Researcher: The target is the ATP synthase epsilon chain from Hyphomicrobiales: MAEPFLFDLVTPSALLISEEVQQVVVPGQEGFFTMLRQHAPLMTTLKPGFLEVLKTSGETQRIYVRGGFADATPDSLTILADFAVPETELNADIIDEHIREAEAELEAAAGDMSKYPVAHKRVSDLHDVRRWIIPA

The starting minibinder is: QEEEELEELEEILEYLAELIQKLAEQIDKLIAKQEKKGGGDGDDDEVEVIRRLFRILTKFYKRFFRLKRELQPSRASQ

Structure prediction before any mutation:
């Protein structure tokens, strides 16, 4: 039985979630991590991927995020996402648009040793999301 | 290696500043909408959303300033 903690998910256009939850799996830049009550303090950027939110009801909700920051404390998780939608609203058109944007950023980063690896990884991560949505 | 890490931190700070600015603009829009309504009944839920967003904005501003200070120790050497 997990103790709940406060979870806020916000984008520049909306406060999408503000409720107590049991667990959130977060697509951090260094890899996925699981947020539970009493998690050590952490701030990280997000890679494109899915939040998996375990609600106090026991139901799970998956939310696609692309970009942003996660700020975890022992009592709360706050995510400021650049883009976020529930999985039920995600489709190939959205992912393909994000891939095109990331590919343009990668092309613009050509020859820039500080920007190119990050831009390349972003494209790769988005293709991973696309494979998840669009089974071969 | 240290110069590459500082450059990455500067880019991260710029990105965080962009997101913070967009959130602040959203809060301003919500406040303006609330003022046009005249603050009547039922606004407690919208006021609570504004308070929540402002607390989130403040949290990320504090993180931004902390990171920015760590990035620019050269000010102390002037």
């Amino acid at each position: 039985m997990a103790e709940p903690f406060l979870f806020d998910l916000v984008t520049p256009s909306a406060l999408l979630i503000s409720e107590e939850v049991q667990q959130v799996v977060v697509p951090g830049q260094e890899g996925f991590f699981t947020m539970l009550r009493q998690h050590a303090p952490l701030m990280t950027t997000l890679k494109p991927g899915f939040l998996e939110v375990l609600k106090t009801s026991g139901e799970t909700q998956r939310i696609y995020v692309r970009g942003g920051f996660a700020d975890a404390t022992p009592d709360s998780l706050t995510i400021l996402a650049d883009f976020a939608v529930p999985e039920t609203e995600l489709n190939a058109d959205i992912i393909d648009e994000h891939i095109r944007e990331a590919e343009a950023e990668l092309e613009a980063a050509a020859g820039d040793m500080s920007k190119y690896p990050v831009a390349h990884k972003r494209v790769s991560d988005l293709h991973d999301v696309r494979r998840w949505i669009i089974p071969a | 290696q240290e110069e590459e890490e500082l450059e990455e931190l500067e880019e991260i700070l710029e990105y965080l500043a962009e997101l913070i600015q967009k959130l602040a603009e959203q809060i301003d829009k919500l406040i303006a909408k609330q003022e046009k309504k005249g603050g009547g009944d039922g606004d407690d839920d919208e006021v609570e959303v504004i308070r929540r967003l402002f607390r989130i904005l403040t949290k990320f501003y504090k993180r931004f300033f902390r990171l920015k200070r760590e990035l620019q120790p050269s000010r102390a050497s002037q």

Modeller: All structures and binding outcomes here are computed, not measured.

Researcher: Binder K22 rests against target P12, and V49 against target L15. Could K22->Y + V49->L cost the binder some grip?

Modeller: Yes, the predicted grip loosens sharply, and no reliable pose emerges. The larger side chains may crowd the interface, but either could be responsible.

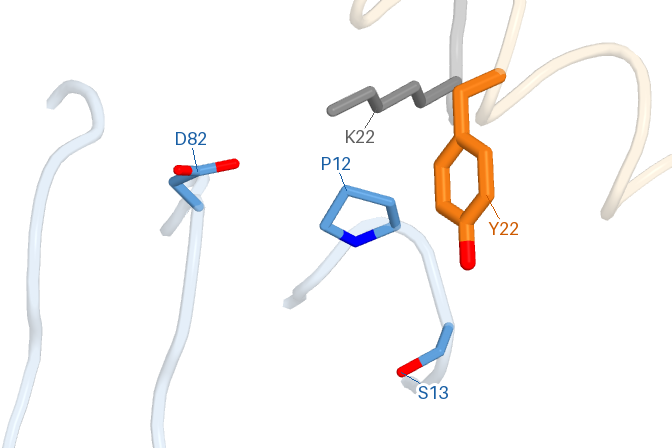
K22->Y overlaid on the earlier pose near target P12, S13 and D82, with the old side chain gray, the new orange and the target blue. Only one of the repeated predictions is pictured each time, with dashes for its possible hydrogen bonds; the discussion ignores those that don't recur across predictions.

Researcher: Binder I12 touches target F69. Does I12->T + K22->L make the binder stick better?

Modeller: Yes, predicted binding improves, making this the running best. T12 still meets target F69, and L22 target P12. Leucine may suit proline's nonpolar ring better than lysine does, though neither edit is isolated.

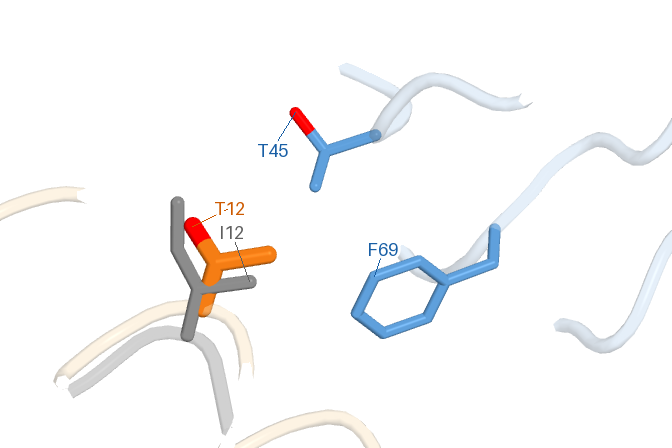
I12->T beside target T45 and F69.

Researcher: Binder E11 lies against target K115, while S74 has no lasting contact. Does E11->N + S74->L favour binding or disfavour it?

Modeller: The prediction favours it, and both edits carry forward. N11 keeps target K115 and hydrogen-bonds to S114, which binder E7 now touches too. L74 stays clear. The amide's bond may help, but the credit is uncertain.

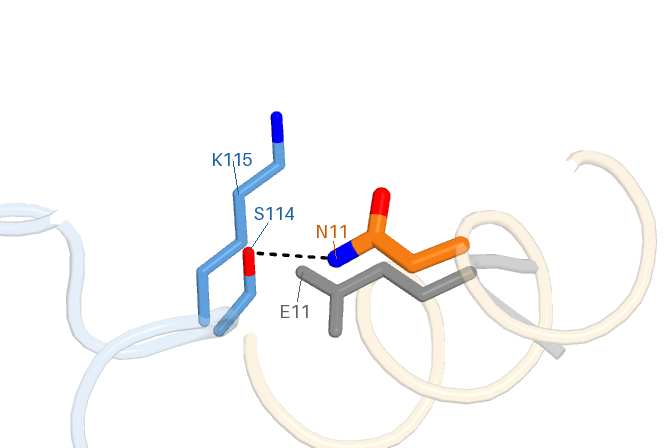
E11->N beside target S114 and K115.

Researcher: Binder R63 touches target M43 and salt-bridges to D71; P73 has no stable contact. Could R63->H + P73->E weaken the grip?

Modeller: No, the modelled grip tightens, and both join the running best. H63 touches both target residues and hydrogen-bonds to D71, while binder K59 gains packing against target T78. E73 stays clear. A compact polar ring may fit well here, though removing proline could also matter.

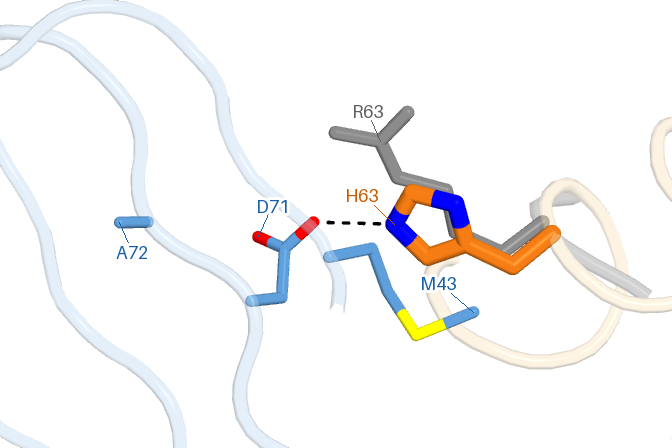
R63->H beside target M43, D71 and A72.

Researcher: Binder Q26 touches target P12 and S13, hydrogen-bonding to the latter's backbone; S77 has no regular partner. Does Q26->R + S77->M improve binding?

Modeller: No, predicted binding stays roughly level, so the running best stands. R26 keeps only target P12, and M77 finds no partner. That backbone bond seems dispensable.

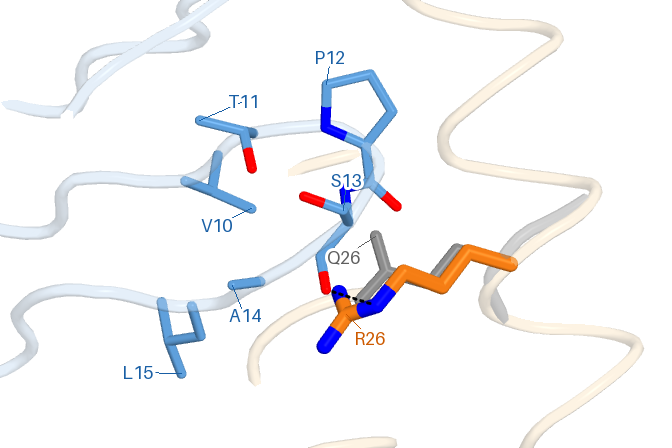
Q26->R beside target P12, S13 and their neighbours.

Researcher: Binder T12 meets target F69, while E25 has no lasting contact. Does T12->I + E25->A help or hurt?

Modeller: Neither, the prediction suggests, so neither is kept. I12 also touches target F69, and A25 stays clear. Either branched side chain seems adequate at position 12.

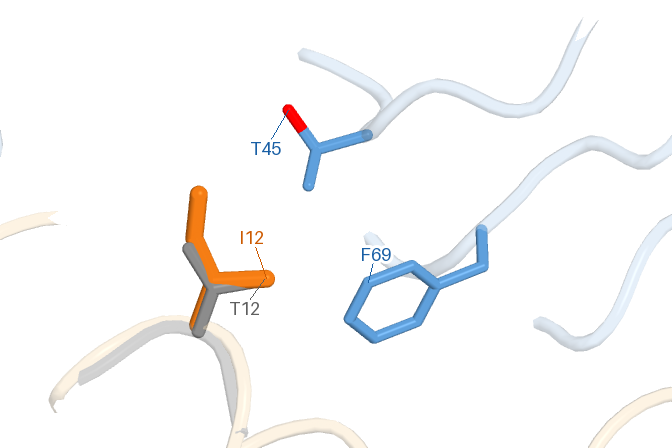
T12->I beside target T45 and F69.

Researcher: Binder F60 sits against target F69, D71, T78 and L80; L67 grazes target M43. Could F60->L + L67->V cost some grip?

Modeller: Yes, the predicted grip is far weaker, with no dependable pose. Leucine probably cannot cover the patch that the aromatic ring spans, although V67 may contribute.

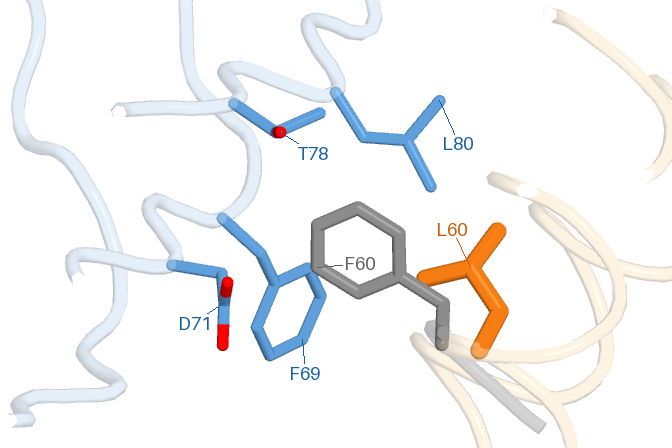
F60->L overlaid on the earlier pose near target F69, D71, T78 and L80.

Researcher: Binder I56 contacts target D8, V10 and T78, and Q26 bonds to target S13. Does Q26->H + I56->L make it stick better?

Modeller: No, predicted binding is much worse. Both replacements keep their partners, but binder F60 loses target F69, and K59 its packing on target T78, despite gains along the first helix. Leucine's different branching may shift the second helix; the contacts don't fully explain so large a drop.

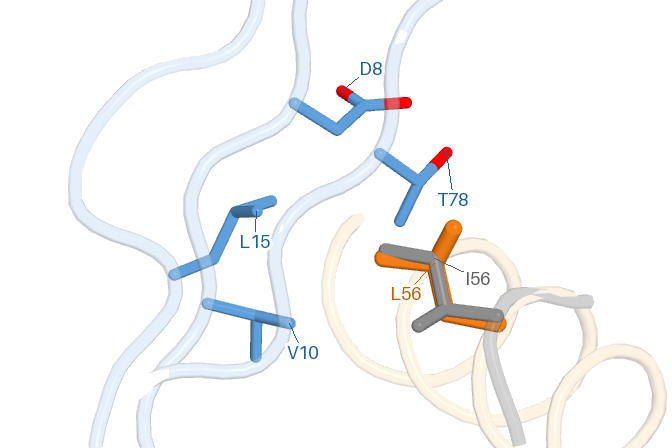
I56->L beside target D8, V10, L15 and T78.

Researcher: Binder F60 covers the patch around target L80, and H63 meets target M43 and D71. Does F60->Q + H63->M favour binding or disfavour it?

Modeller: The prediction strongly disfavours it and gives no trustworthy pose. Glutamine probably suits that largely nonpolar patch poorly, and methionine cannot replace histidine's hydrogen bond.

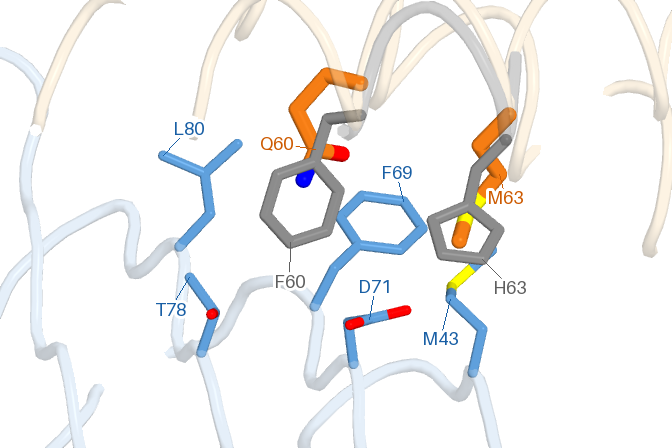
F60->Q + H63->M overlaid on the earlier pose near target M43, F69, D71, T78 and L80.

Researcher: Binder R52 salt-bridges to target D8 and touches L15; binder L53 contacts target V10 and L15. Could R52->Y + L53->V loosen the grip?

Modeller: Yes, the modelled grip loosens. Y52 hydrogen-bonds to target D8 and S18, but the salt bridge goes, and V53 only brushes target L15. Lost charge pairing or thinner nonpolar packing could explain it.

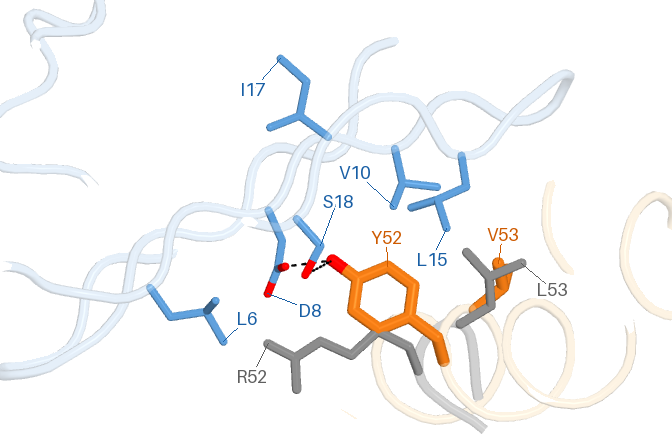
R52->Y + L53->V beside target D8, V10, L15 and S18.

Researcher: Binder L19 nestles against target F69, L80 and D82, while E8 has no stable contact. Does E8->G + L19->Y improve binding?

Modeller: No, predicted binding falls steeply. Y19 leaves target F69, reaches G68 and A81, and hydrogen-bonds to D82. Binder Y15 and Q26 lose their bonds to target D82 and S13. Tyrosine may be too bulky, and G8, still without a partner, may destabilise the helix.

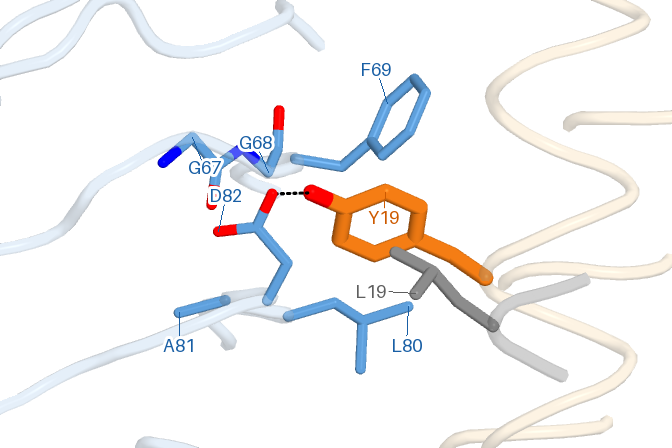
L19->Y beside target G68, F69, L80, A81 and D82.

Researcher: Binder K59 salt-bridges to target D71 and hydrogen-bonds to T78; L67 skims target M43. Does K59->G + L67->Y help or hurt?

Modeller: It hurts, in the prediction. G59 loses those contacts, while binder Y67 and F60 settle against target M43. That packing apparently cannot offset the missing lysine or glycine's flexibility.

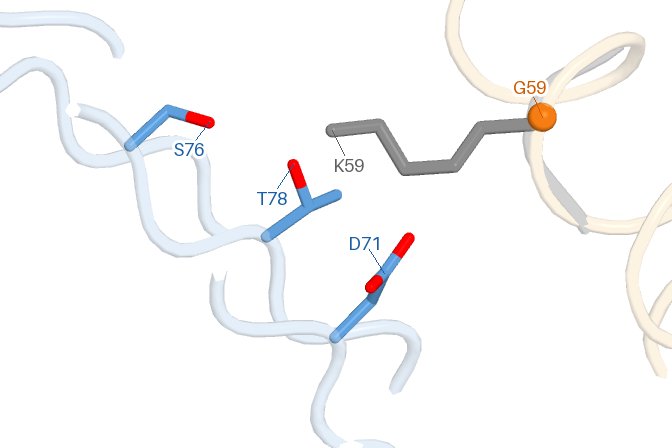
K59->G beside target D71, S76 and T78.

Researcher: Binder L16 leans on target F69, and E8 has no regular partner. Could E8->L + L16->M cost some grip?

Modeller: No, the predicted grip stays about the same, and the running best is unchanged. M16 keeps target F69 and adds M43; L8 grazes target S114 and V118. Another flexible nonpolar side chain seems acceptable at position 16.

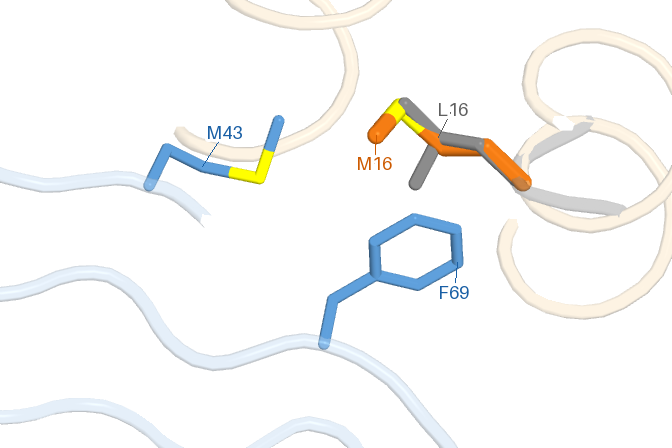
L16->M beside target M43 and F69.

Researcher: Binder Y15 touches target G68 and F69, hydrogen-bonding to G68's backbone and to D82. Binder E4 has no lasting contact. Does E4->Y + Y15->H make it stick better?

Modeller: No, predicted binding hardly moves, so neither is kept. H15 loses target G68 but retains F69 and the D82 bond, while Y4 reaches target M113. A smaller polar ring may do much of tyrosine's job.

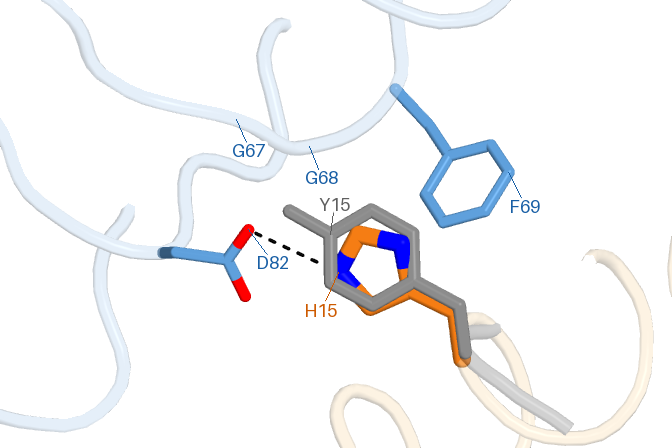
Y15->H beside target G67, G68, F69 and D82.

Researcher: Binder L53 meets target V10 and L15, and H63 bonds to target D71. Does L53->V + H63->I favour binding or disfavour it?

Modeller: The prediction disfavours it. Both keep their neighbours, but I63 cannot hydrogen-bond, and binder F60 loses target D71. The missing bond or valine's shorter reach may be responsible.

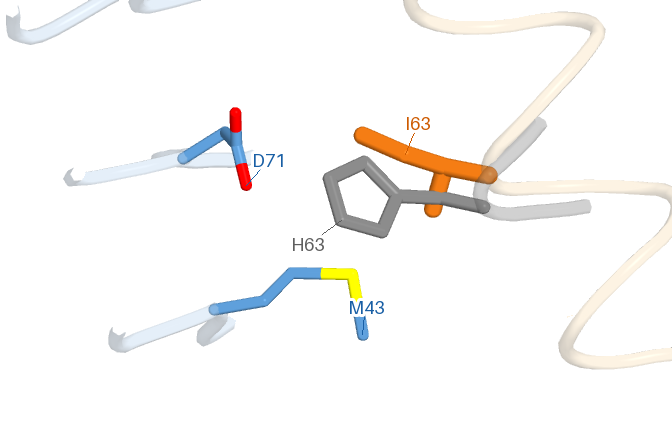
H63->I beside target M43 and D71.

Researcher: Binder L16 contacts target F69, and L67 brushes target M43. Could L16->E + L67->D weaken the grip?

Modeller: Yes, the predicted grip weakens greatly, leaving no reliable pose. Placing acids against nonpolar side chains is probably costly.

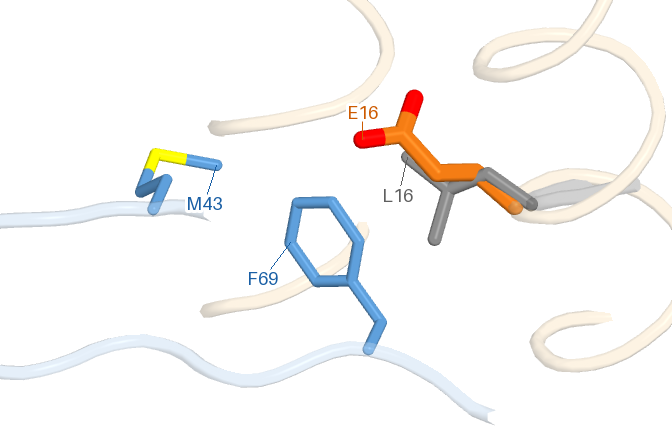
L16->E beside target M43 and F69.

Researcher: Binder L22 touches target P12; R52 pairs with target D8 and touches L15. Does L22->A + R52->K improve binding?

Modeller: No, predicted binding is about level, and the running best stands. A22 still meets target P12. K52 keeps target L15 and trades the salt bridge for a hydrogen bond to S18, so that bridge seems replaceable.

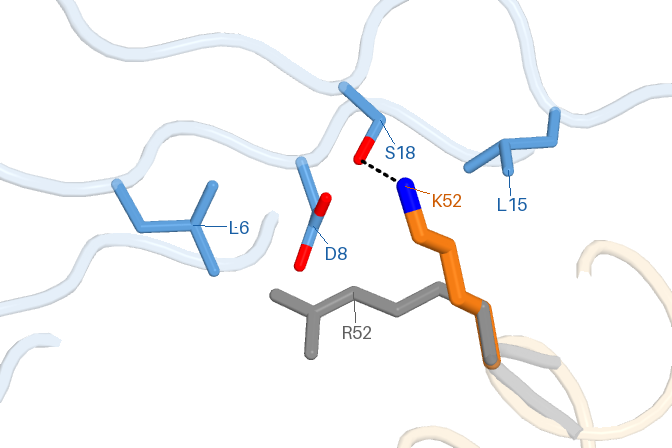
R52->K beside target L6, D8, L15 and S18.

Researcher: Binder Y15 bonds to target G68 and D82, and H63 to target D71. Does Y15->M + H63->Q help or hurt?

Modeller: It hurts badly, in the prediction. M15 retains only target F69, and Q63 only target M43. Losing polar anchors on both helices is the likely cause.

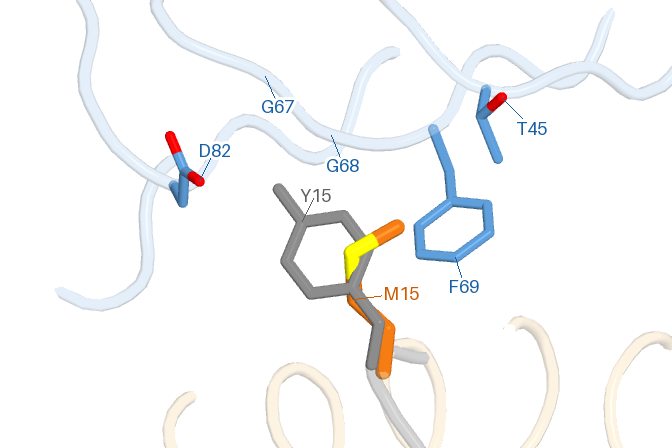
Y15->M beside target T45, G68, F69 and D82.

Researcher: Which design is best overall?

Modeller: The one carrying E11->N + I12->T + K22->L + R63->H + P73->E + S74->L, predicted to bind far better than the start: QEEEELEELENTLEYLAELIQLLAEQIDKLIAKQEKKGGGDGDDDEVEVIRRLFRILTKFYKHFFRLKRELQELRASQ

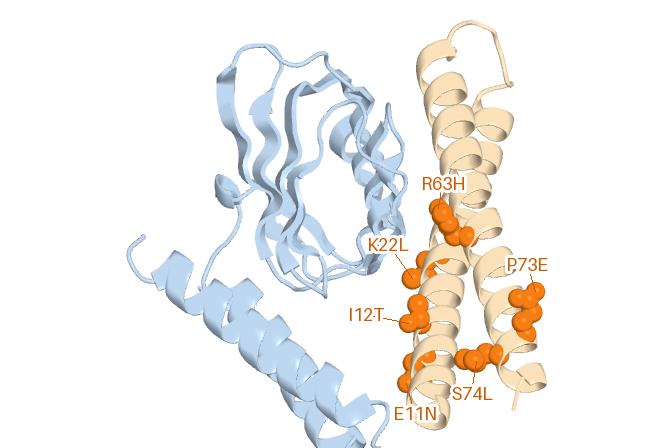
The final complex, with the target pale blue, the binder pale orange and the changed side chains as orange spheres.

Researcher: What does this target want from a binder?

Modeller: The predictions favour a nonpolar core with polar anchors around it, although paired edits make each position's role an inference. On the binder, they favour aromatic F60 and medium-sized L19 over target F69 and L80, with leucine or methionine at position 16. Binder I56 and L53 cover target V10, and V49 and L53 cover target L15.

Around that core, they favour binder K59 and H63 facing target D71, tyrosine or histidine at position 15 bonding to target D82, and arginine or lysine at 52. Leucine or alanine at 22 suits target P12, and binder N11 sits well by target K115.

They disfavour designs that shrink F60 or L53, reshape I56, put tyrosine at 19, enlarge 22 and 49 together, add acids at 16 and 67, introduce helical glycines, or strip away the bonds to target D71 and D82.